Designing a minibinder against a bacterial P-II protein

The target is a bacterial protein of the nitrogen regulatory P-II family.

Target sequence: MKRKLLTVITEQALERQLVQCIKAAGAHGYTITEARGEGQRGVRNADFDQGANIRVEVVCEANVAQQISEELHRRYFRDFAMVLYLSDVEVLRPEKF

The starting design is an 87-residue minibinder: MKRKRKTLVMPVGPGPEKEVIIYIGSPKKQFSLEELIEIIREALEASPPGDPEIRIVAENISEEDLLEIAREFSDPELATISEEEIN

The two are predicted to dock like this:
């Protein structure tokens, strides 16, 4: 069974919406890592840092990953800084993902 | 005015065995070439080892920048760039 790692790097303001989209697509879980600059959390004036405020990682089936990526692209790429990438992964316990 | 989205597809190595797809969206910001290279490098470091085919789907990026990306990670003669209208 082939799995994907979906990684989303975007503004912290989208965290709730990302989690809702991930859950609605049927993913079993996710990990969120905050990006921190010195003396702050979240958005600041530096162009690249402003676009990389949280990192969300999801391991899921390919169809779930595709559904999430299409929804995020449709809904948020127009108005928010977002980087999203999909990579192939091998999963030792696929029933959990 | 309609927005345009470009897709760059480039192989890394002979006969790639996996795919890395990178979507870059920032209508408020045009990324510099250096920023784009760093984003792509980070995505590749997060992937398992192996030779990927890289697909970059992006708005607000010039064809010239996409060709420079293909030169950095692959061979621009093996890369393809396509464009579509959205909205």
């Amino acid at each position: 069974m082939k799995r994907k790692l979906l990684t989303v790097i975007t503004e912290q303001a989208l965290e709730r919406q990302l989690v809702q989209c991930i859950k609605a697509a049927g993913a079993h879980g996710y990990t969120i890592t905050e990006a921190r600059g010195e003396g702050q959390r979240g958005v600041r004036n530096a162009d690249f840092d402003q676009g990389a405020n949280i990192r969300v990682e999801v391991v899921c089936e390919a169809n779930v990953a595709q559904q999430i990526s299409e929804e995020l692209h449709r809904r948020y790429f127009r108005d928010f800084a977002m980087v999203l990438y999909l990579s192939d992964v091998e999963v030792l316990r696929p029933e959990k993902f | 005015m309609k927005r345009k989205r470009k897709t760059l597809v480039m192989p890394v190595g002979p006969g790639p065995e996996k795919e890395v797809i990178i979507y870059i969206g920032s209508p408020k910001k045009q990324f510099s070439l250096e920023e784009l290279i760093e984003i792509i490098r980070e995505a590749l470091e997060a992937s398992p080892p192996g030779d990927p085919e890289i697909r970059i789907v992006a708005e607000n990026i010039s064809e010239e920048d996409l060709l420079e990306i293909a030169r950095e990670f692959s061979d621009p003669e093996l890369a393809t760039i396509s464009e579509e209208e959205i909205n």

The target's site spans strand residues Ile9 to Glu11, Asn53, Arg55 and Met82 to Asp88, helical residues between His73 and Asp79, and neighbouring loops. All structures and binding effects here are computed, and none has been measured.

Mutations are always in the binder. Each design is built on and compared with the parent, the best design up to that point. The first parent is the starting design, which the model cannot place on the target with confidence.

1. Q: Ala43, in the binder's first helix, has no reliable contacts yet. Is predicted binding gained or reduced with Ala43Asn? A: Reduced, and the parent stays. The pose remains uncertain, so contacts cannot explain the result, though asparagine generally suits a helix less well than alanine.

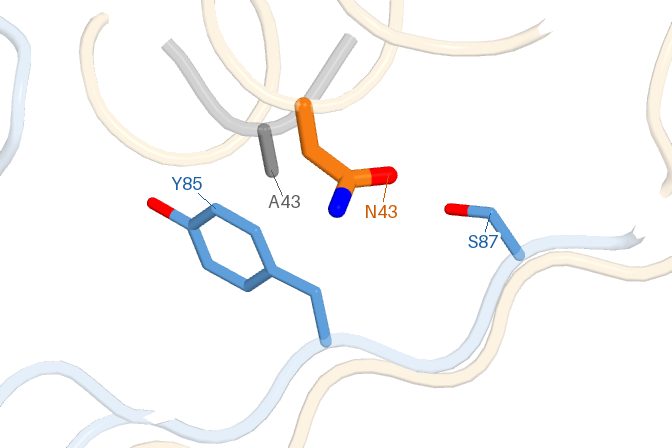
Ala43Asn near target Tyr85 and Ser87, with the old side chain gray, the new one orange and target residues blue. Throughout, dashed lines are the polar contacts of just the one model drawn; the text goes by what most predictions agree on, which may be fewer bonds.

2. Q: Loop residue Pro27 also lacks reliable contacts. Is Pro27Phe positive, negative or null for predicted affinity? A: Positive, most likely, and it is carried forward. The binder now takes a defined pose, with Phe27 just grazing target Ala81. So light a contact hardly explains the gain; removing proline's backbone constraint may help the loop settle.

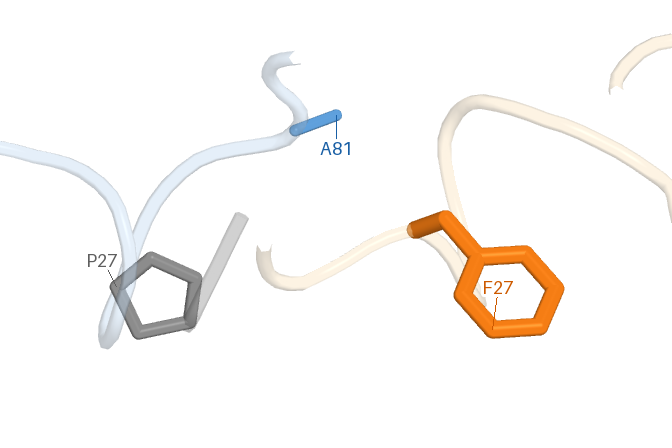
Pro27Phe beside target Ala81, with the old binder overlaid on the new pose.

3. Q: Ser26, in the same loop, makes backbone hydrogen bonds with target Phe77, Ala81 and Met82. What's the predicted binding verdict on Ser26Ile? A: Unfavorable: much weaker binding, so it is dropped. The pose becomes uncertain. A bulky, branched side chain may keep the loop from adopting the shape those bonds require.

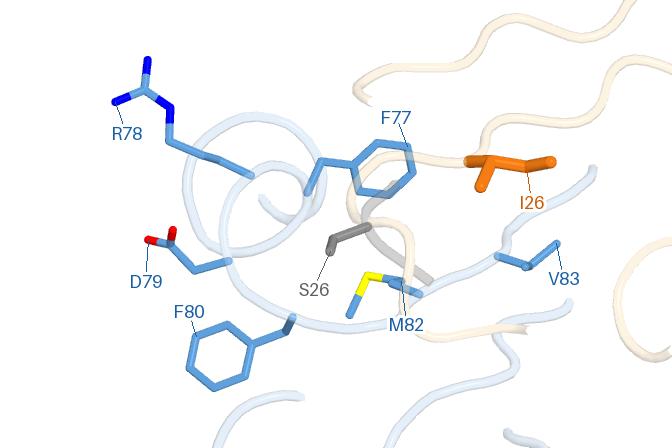
Ser26Ile overlaid on the parent's pose, near target Phe77, Arg78 and Met82.

4. Q: Ile22, on the binder's second strand, lightly touches target Val83, Leu84 and Tyr85. Loop residue Phe31 packs against target Ile9, Asn53, Ala81 and Val83. What happens to predicted affinity when Ile22Met and Phe31Leu are introduced? A: It falls sharply, and the parent stays. No dependable pose remains. Leucine may fill the largely hydrophobic patch less well than a ring, but either mutation could be responsible.

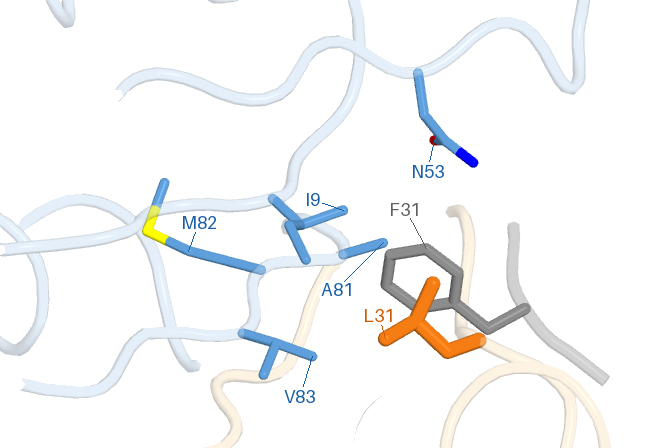
Phe31Leu overlaid on the parent's pose, among target Ile9, Asn53, Ala81 and Val83.

5. Q: Ala46, in the first helix, brushes target Ser87. Is predicted binding gained or reduced with Ala46Val? A: Neither; it's about unchanged, and alanine stays. Valine also reaches target Tyr85, but both contacts are glancing and probably bury too little surface to matter.

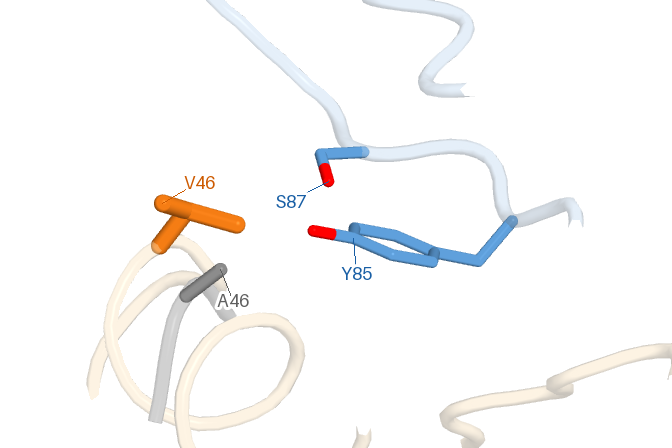
Ala46Val beside target Tyr85 and Ser87.

6. Q: Arg5, on the first strand, has no steady target contact, while Phe31 rests on the patch around target Ile9 and Val83. How do Arg5Ile and Phe31Tyr together rate for predicted affinity? A: Negative, most likely, and both are dropped. The binder's placement becomes unreliable. Tyrosine's hydroxyl may be hard to accommodate in that patch, although its effect cannot be separated from that of Arg5Ile.

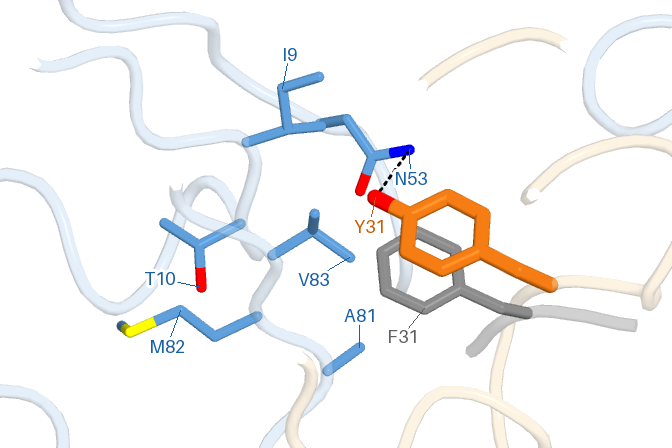
Phe31Tyr with target Ile9, Asn53, Ala81 and Val83.

7. Q: Phe31 still contacts target Ile9, Asn53, Ala81 and Val83. What's the predicted binding verdict on Phe31Ile alone? A: Unfavorable: weaker binding, so phenylalanine stays. The model again finds no dependable pose. This design isolates position 31 and suggests that hydrophobicity is not enough: the ring's size and flat shape probably matter too.

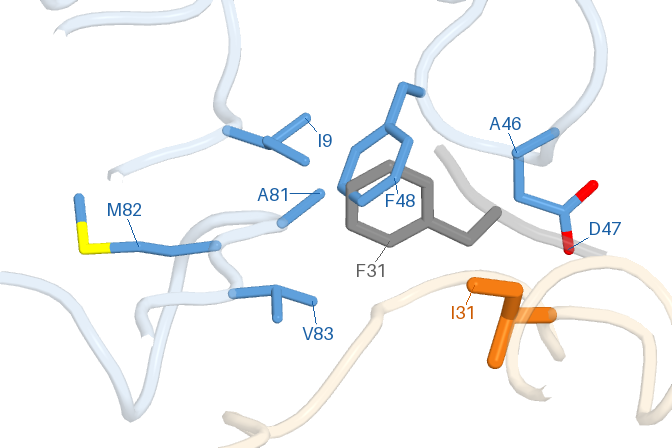
Phe31Ile with target Ile9, Phe48, Ala81 and Val83.

8. Q: Arg5 makes no lasting target contact, and Glu42, in the first helix, forms a salt bridge with target Arg55. What happens to predicted affinity with Arg5Lys and Glu42Asp? A: It holds steady, and the parent stays. Lys5 remains unengaged, and Asp42 keeps the salt bridge. Both mutations preserve charge, and the shorter acid apparently still reaches its partner.

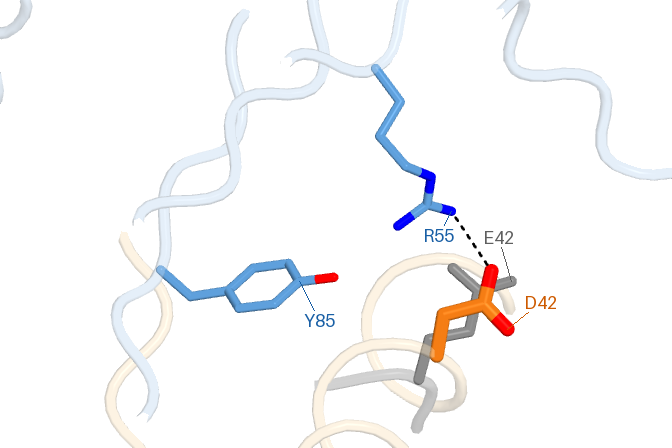
Glu42Asp beside target Arg55 and Tyr85.

9. Q: Ser26 bonds through its backbone to target Phe77, Ala81 and Met82, and Asn60, in another loop, skims target Arg78. Is predicted binding gained or reduced with Ser26Asn and Asn60Trp? A: Gained, and both join the parent. Asn26 keeps the backbone bond to Phe77, packs against Arg78 and hydrogen-bonds to its backbone. Trp60 lies against Phe77 and Arg78. A compact polar group and a broad ring plausibly both suit this end of the target helix, but neither can be credited alone.

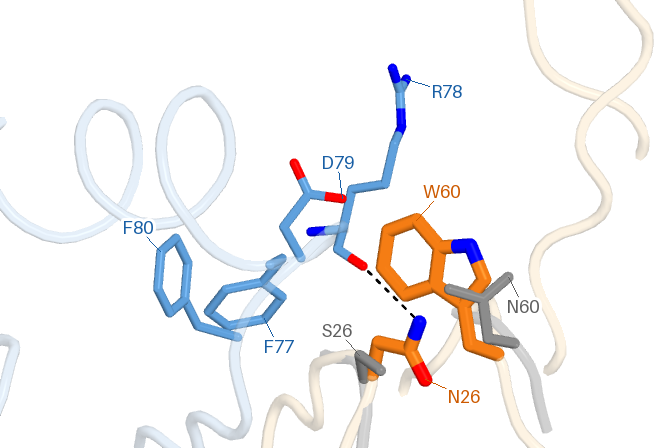
Ser26Asn and Asn60Trp around target Phe77, Arg78 and Asp79.

10. Q: Gly25, ending the second strand, shares a backbone hydrogen bond with target Met82, and Asn26 engages target Phe77 and Arg78. Are Gly25Met and Asn26Phe together positive, negative or null for predicted affinity? A: Strongly negative, most likely, and neither is kept. The pose is no longer trustworthy. Two large nonpolar side chains may crowd this turn, and neither can hydrogen-bond to the target's backbone as asparagine does.

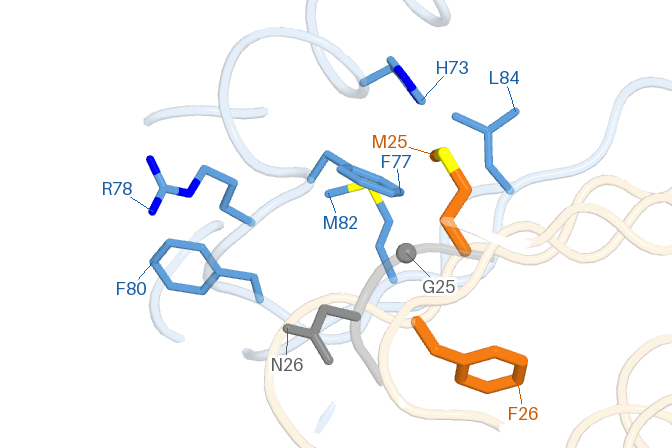
Gly25Met and Asn26Phe near target Phe77, Arg78 and Met82.

11. Q: Phe31 covers target Ile9, Asn53, Ala81 and Val83, while Glu42 pairs with target Arg55. What's the predicted binding verdict on Phe31Leu with Glu42Asn? A: Unfavorable: weaker binding, and the parent stays. The pose shifts, leaving Leu31 against target Phe48 and Ala81 and Asn42 without a steady partner. Binder Ile21 gains a backbone bond to target Leu86, and binder Lys29 a salt bridge to target Asp79, but binder Ile24 leaves target Val83. The new contacts apparently do not repay the losses.

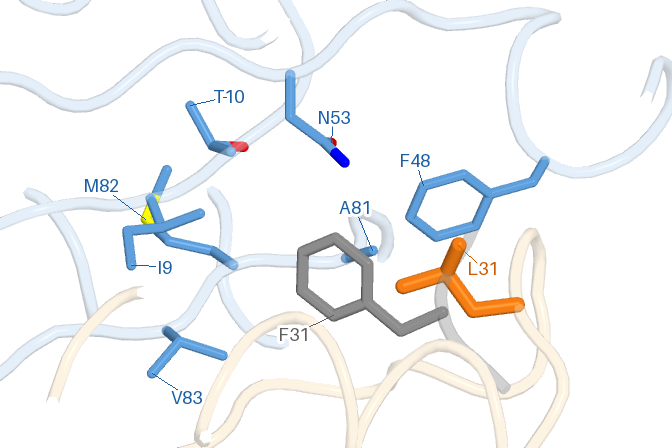
Phe31Leu with target Ile9, Phe48, Ala81 and Val83.

12. Q: Tyr23, on the second strand, packs against target Phe77 and Leu84 and pairs with the Leu84 backbone. What happens to predicted affinity when Tyr23Val is introduced? A: It falls, so tyrosine stays. Valine keeps the same partners and the backbone bond, so the contacts alone do not explain the drop. The smaller side chain probably covers less hydrophobic surface.

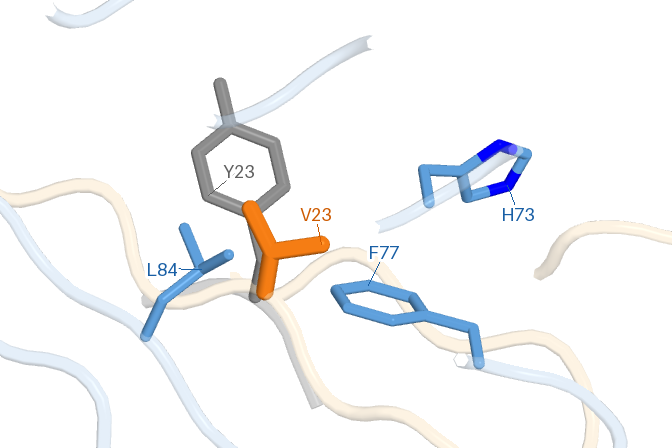
Tyr23Val beside target His73, Phe77 and Leu84.

13. Q: Gly25 has no side chain and bonds only to the backbone of target Met82. Is predicted binding gained or reduced with Gly25Asn? A: Gained, by a large margin, and this becomes the parent. Asn25 keeps that bond, packs against target Phe77 and hydrogen-bonds to the backbone of Phe77 and Arg78. Binder Asn26 gives up its contacts with those residues, while binder Arg3 meets target Arg78 and binder Phe27 settles onto target Asp79 and Phe80. The amide probably satisfies exposed backbone groups at the helix end, which the methionine in design 10 could not do.

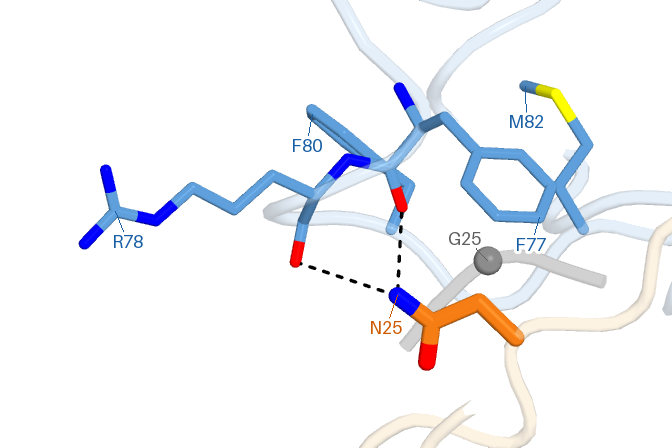
Gly25Asn among target Phe77, Arg78, Phe80 and Met82.

14. Q: Phe31 now touches target Met82 as well as Ile9, Asn53, Ala81 and Val83, and Glu42 still bridges to target Arg55. How do Phe31Ala and Glu42Met together rate for predicted affinity? A: Strongly negative, most likely, and both are dropped. Ala31 has no steady contact, and Met42 only grazes target Ile9, Arg55 and Tyr85. Binder Gln30 gains a hydrogen bond to target Glu11 but loses its packing there and its bonds to target Gly51 and Asn53. Losing both ring and charge probably loosens this whole side of the interface.

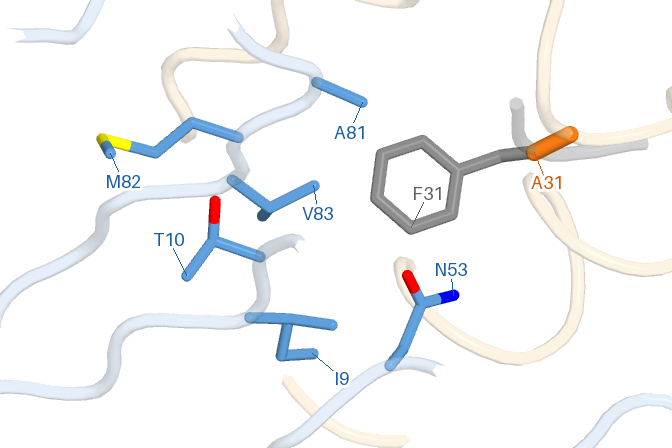
Phe31Ala with target Ile9, Asn53, Ala81 and Val83.

15. Q: Ile24, on the second strand, packs against target Val83; Glu35, in the first helix, has no steady target contact. What's the predicted binding verdict on Ile24Arg with Glu35Ser? A: Unfavorable: much weaker binding, and the parent stays. The binder cannot be placed reliably. A long, charged side chain against valine is the likelier cause, though Glu35Ser is not tested alone.

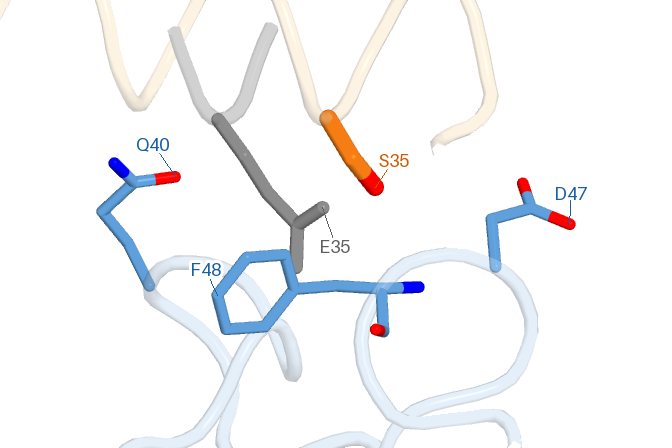
Glu35Ser with target Gln40, Asp47 and Phe48.

16. Q: Loop residue Asp75 makes no lasting contact with the target. What happens to predicted affinity with Asp75Asn? A: It holds steady, and the parent stays. Asn75 is equally unengaged, so a charge this far from the interface seems to matter little.

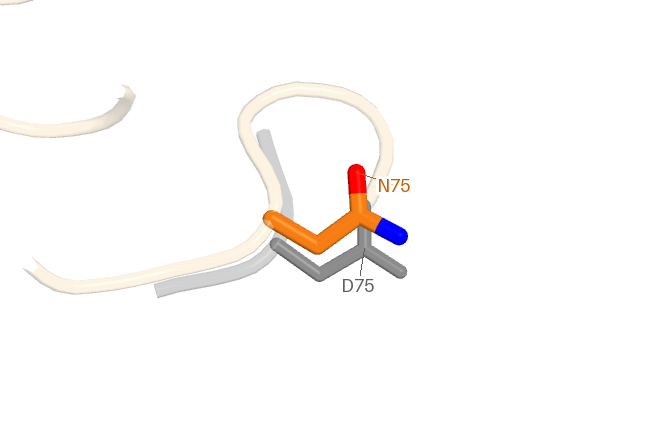
Asp75Asn, with no target residue close enough to draw.

17. Q: Arg3, on the first strand, packs against target Arg78 despite their like charges. Asn25 bonds to the backbone of target Phe77, Arg78 and Met82. Is predicted binding gained or reduced with Arg3Ala and Asn25Phe? A: Greatly reduced, and neither is kept. Ala3 touches target Phe77. Phe25 retains the Met82 bond and packs against target His73, Tyr76, Phe77, Met82 and Leu84, but the amide's bonds are gone. Binder Tyr23 loses target His73 and Phe77, and binder Phe27 loses target Asp79. New hydrogen bonds from binder Met1, Arg5 and Asn26 apparently do not compensate. The ring may displace Tyr23, although Arg3Ala could also contribute.

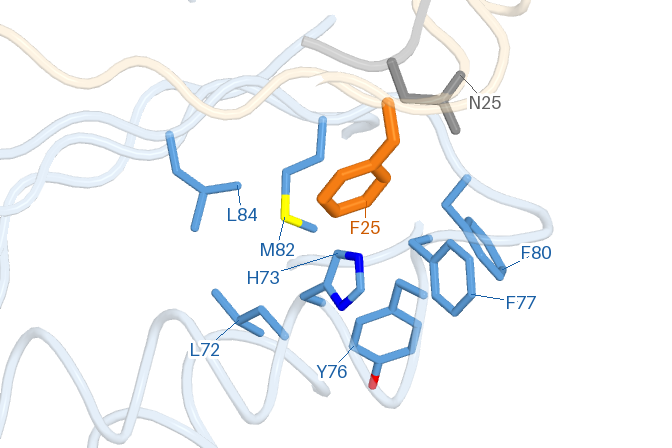
Asn25Phe among target His73, Tyr76, Phe77, Met82 and Leu84.

18. Q: Lys18, early in the second strand, has no steady target partner. Is Lys18His positive, negative or null for predicted affinity? A: Null, most likely, so lysine stays. Histidine finds no partner either, suggesting that this position lies outside the working interface.

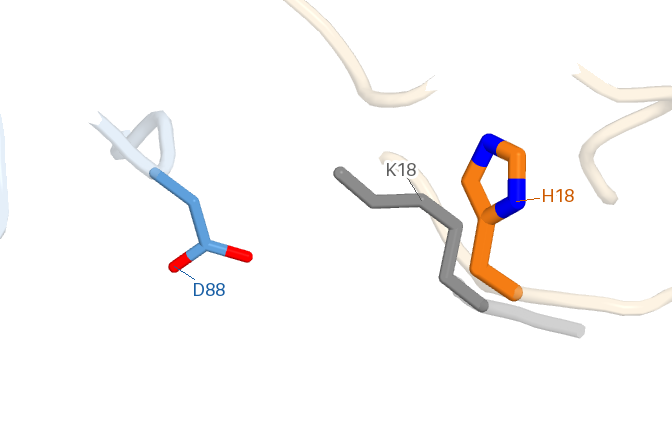
Lys18His near target Asp88.

19. Q: Ile24 rests against target Val83. What's the predicted binding verdict on Ile24Trp? A: Unfavorable: much weaker binding, and isoleucine stays. Tryptophan still packs against Val83, so no lost contact explains the drop. Together with the arginine in design 15, this suggests limited room for a large side chain.

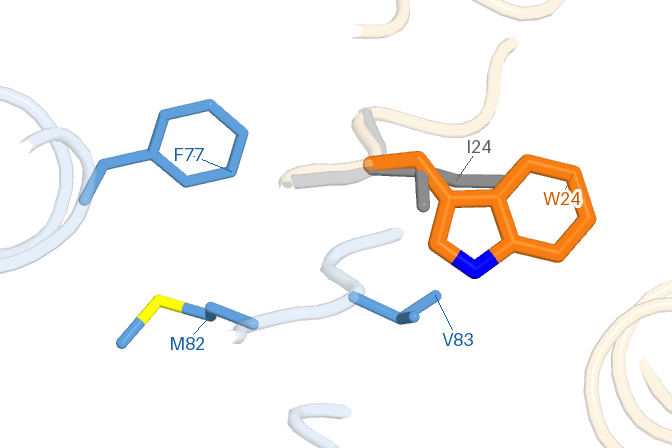
Ile24Trp beside target Phe77, Met82 and Val83.

The best design overall is design 13, carrying Gly25Asn, Ser26Asn, Pro27Phe and Asn60Trp. It is predicted to bind far better than the starting design, with a confidently modelled interface.

Final sequence: MKRKRKTLVMPVGPGPEKEVIIYINNFKKQFSLEELIEIIREALEASPPGDPEIRIVAEWISEEDLLEIAREFSDPELATISEEEIN

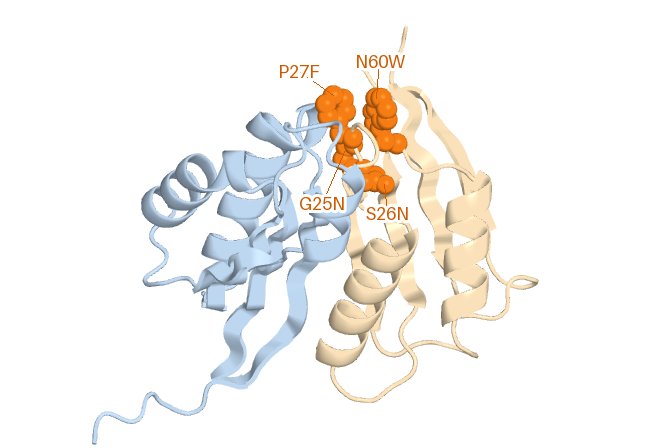
The final complex, with the target pale blue, the binder pale orange and side chains that differ from the start as orange spheres.

For this target, the predictions favor a binder strand that pairs with the target's backbone, Tyr23 with Leu84 and Asn25 with Met82. Along it, they favor an aromatic side chain at 23 against target His73, Phe77 and Leu84, and a modest hydrophobic one at 24 against target Val83. The clearest single gain is asparagine at 25, whose amide reaches the backbone of target Phe77 and Arg78.

In the following loop, the predictions favor Phe27 against target Asp79, Phe80 and Ala81, and Phe31 on the patch around target Ile9 and Val83. An acid at binder position 42, glutamate or aspartate, suits target Arg55. Binder Gln30 bonds to target Gly51 and Asn53, binder Ile39 packs against target Ile9 and Val83, and binder Ile22 and Ala43 rest on target Tyr85, though these roles are less well tested. Asn26 and Trp60 arrive together and are not among the final interface's main contacts.

The predictions argue against large side chains at binder position 24, bulky nonpolar ones at 25 or 26, shrinking Tyr23 and replacing Phe31. Removing the charge at 42 also looks unwise, though it is only tried alongside mutations of Phe31. The mutations tried at the peripheral positions 18, 46 and 75 offer no predicted benefit.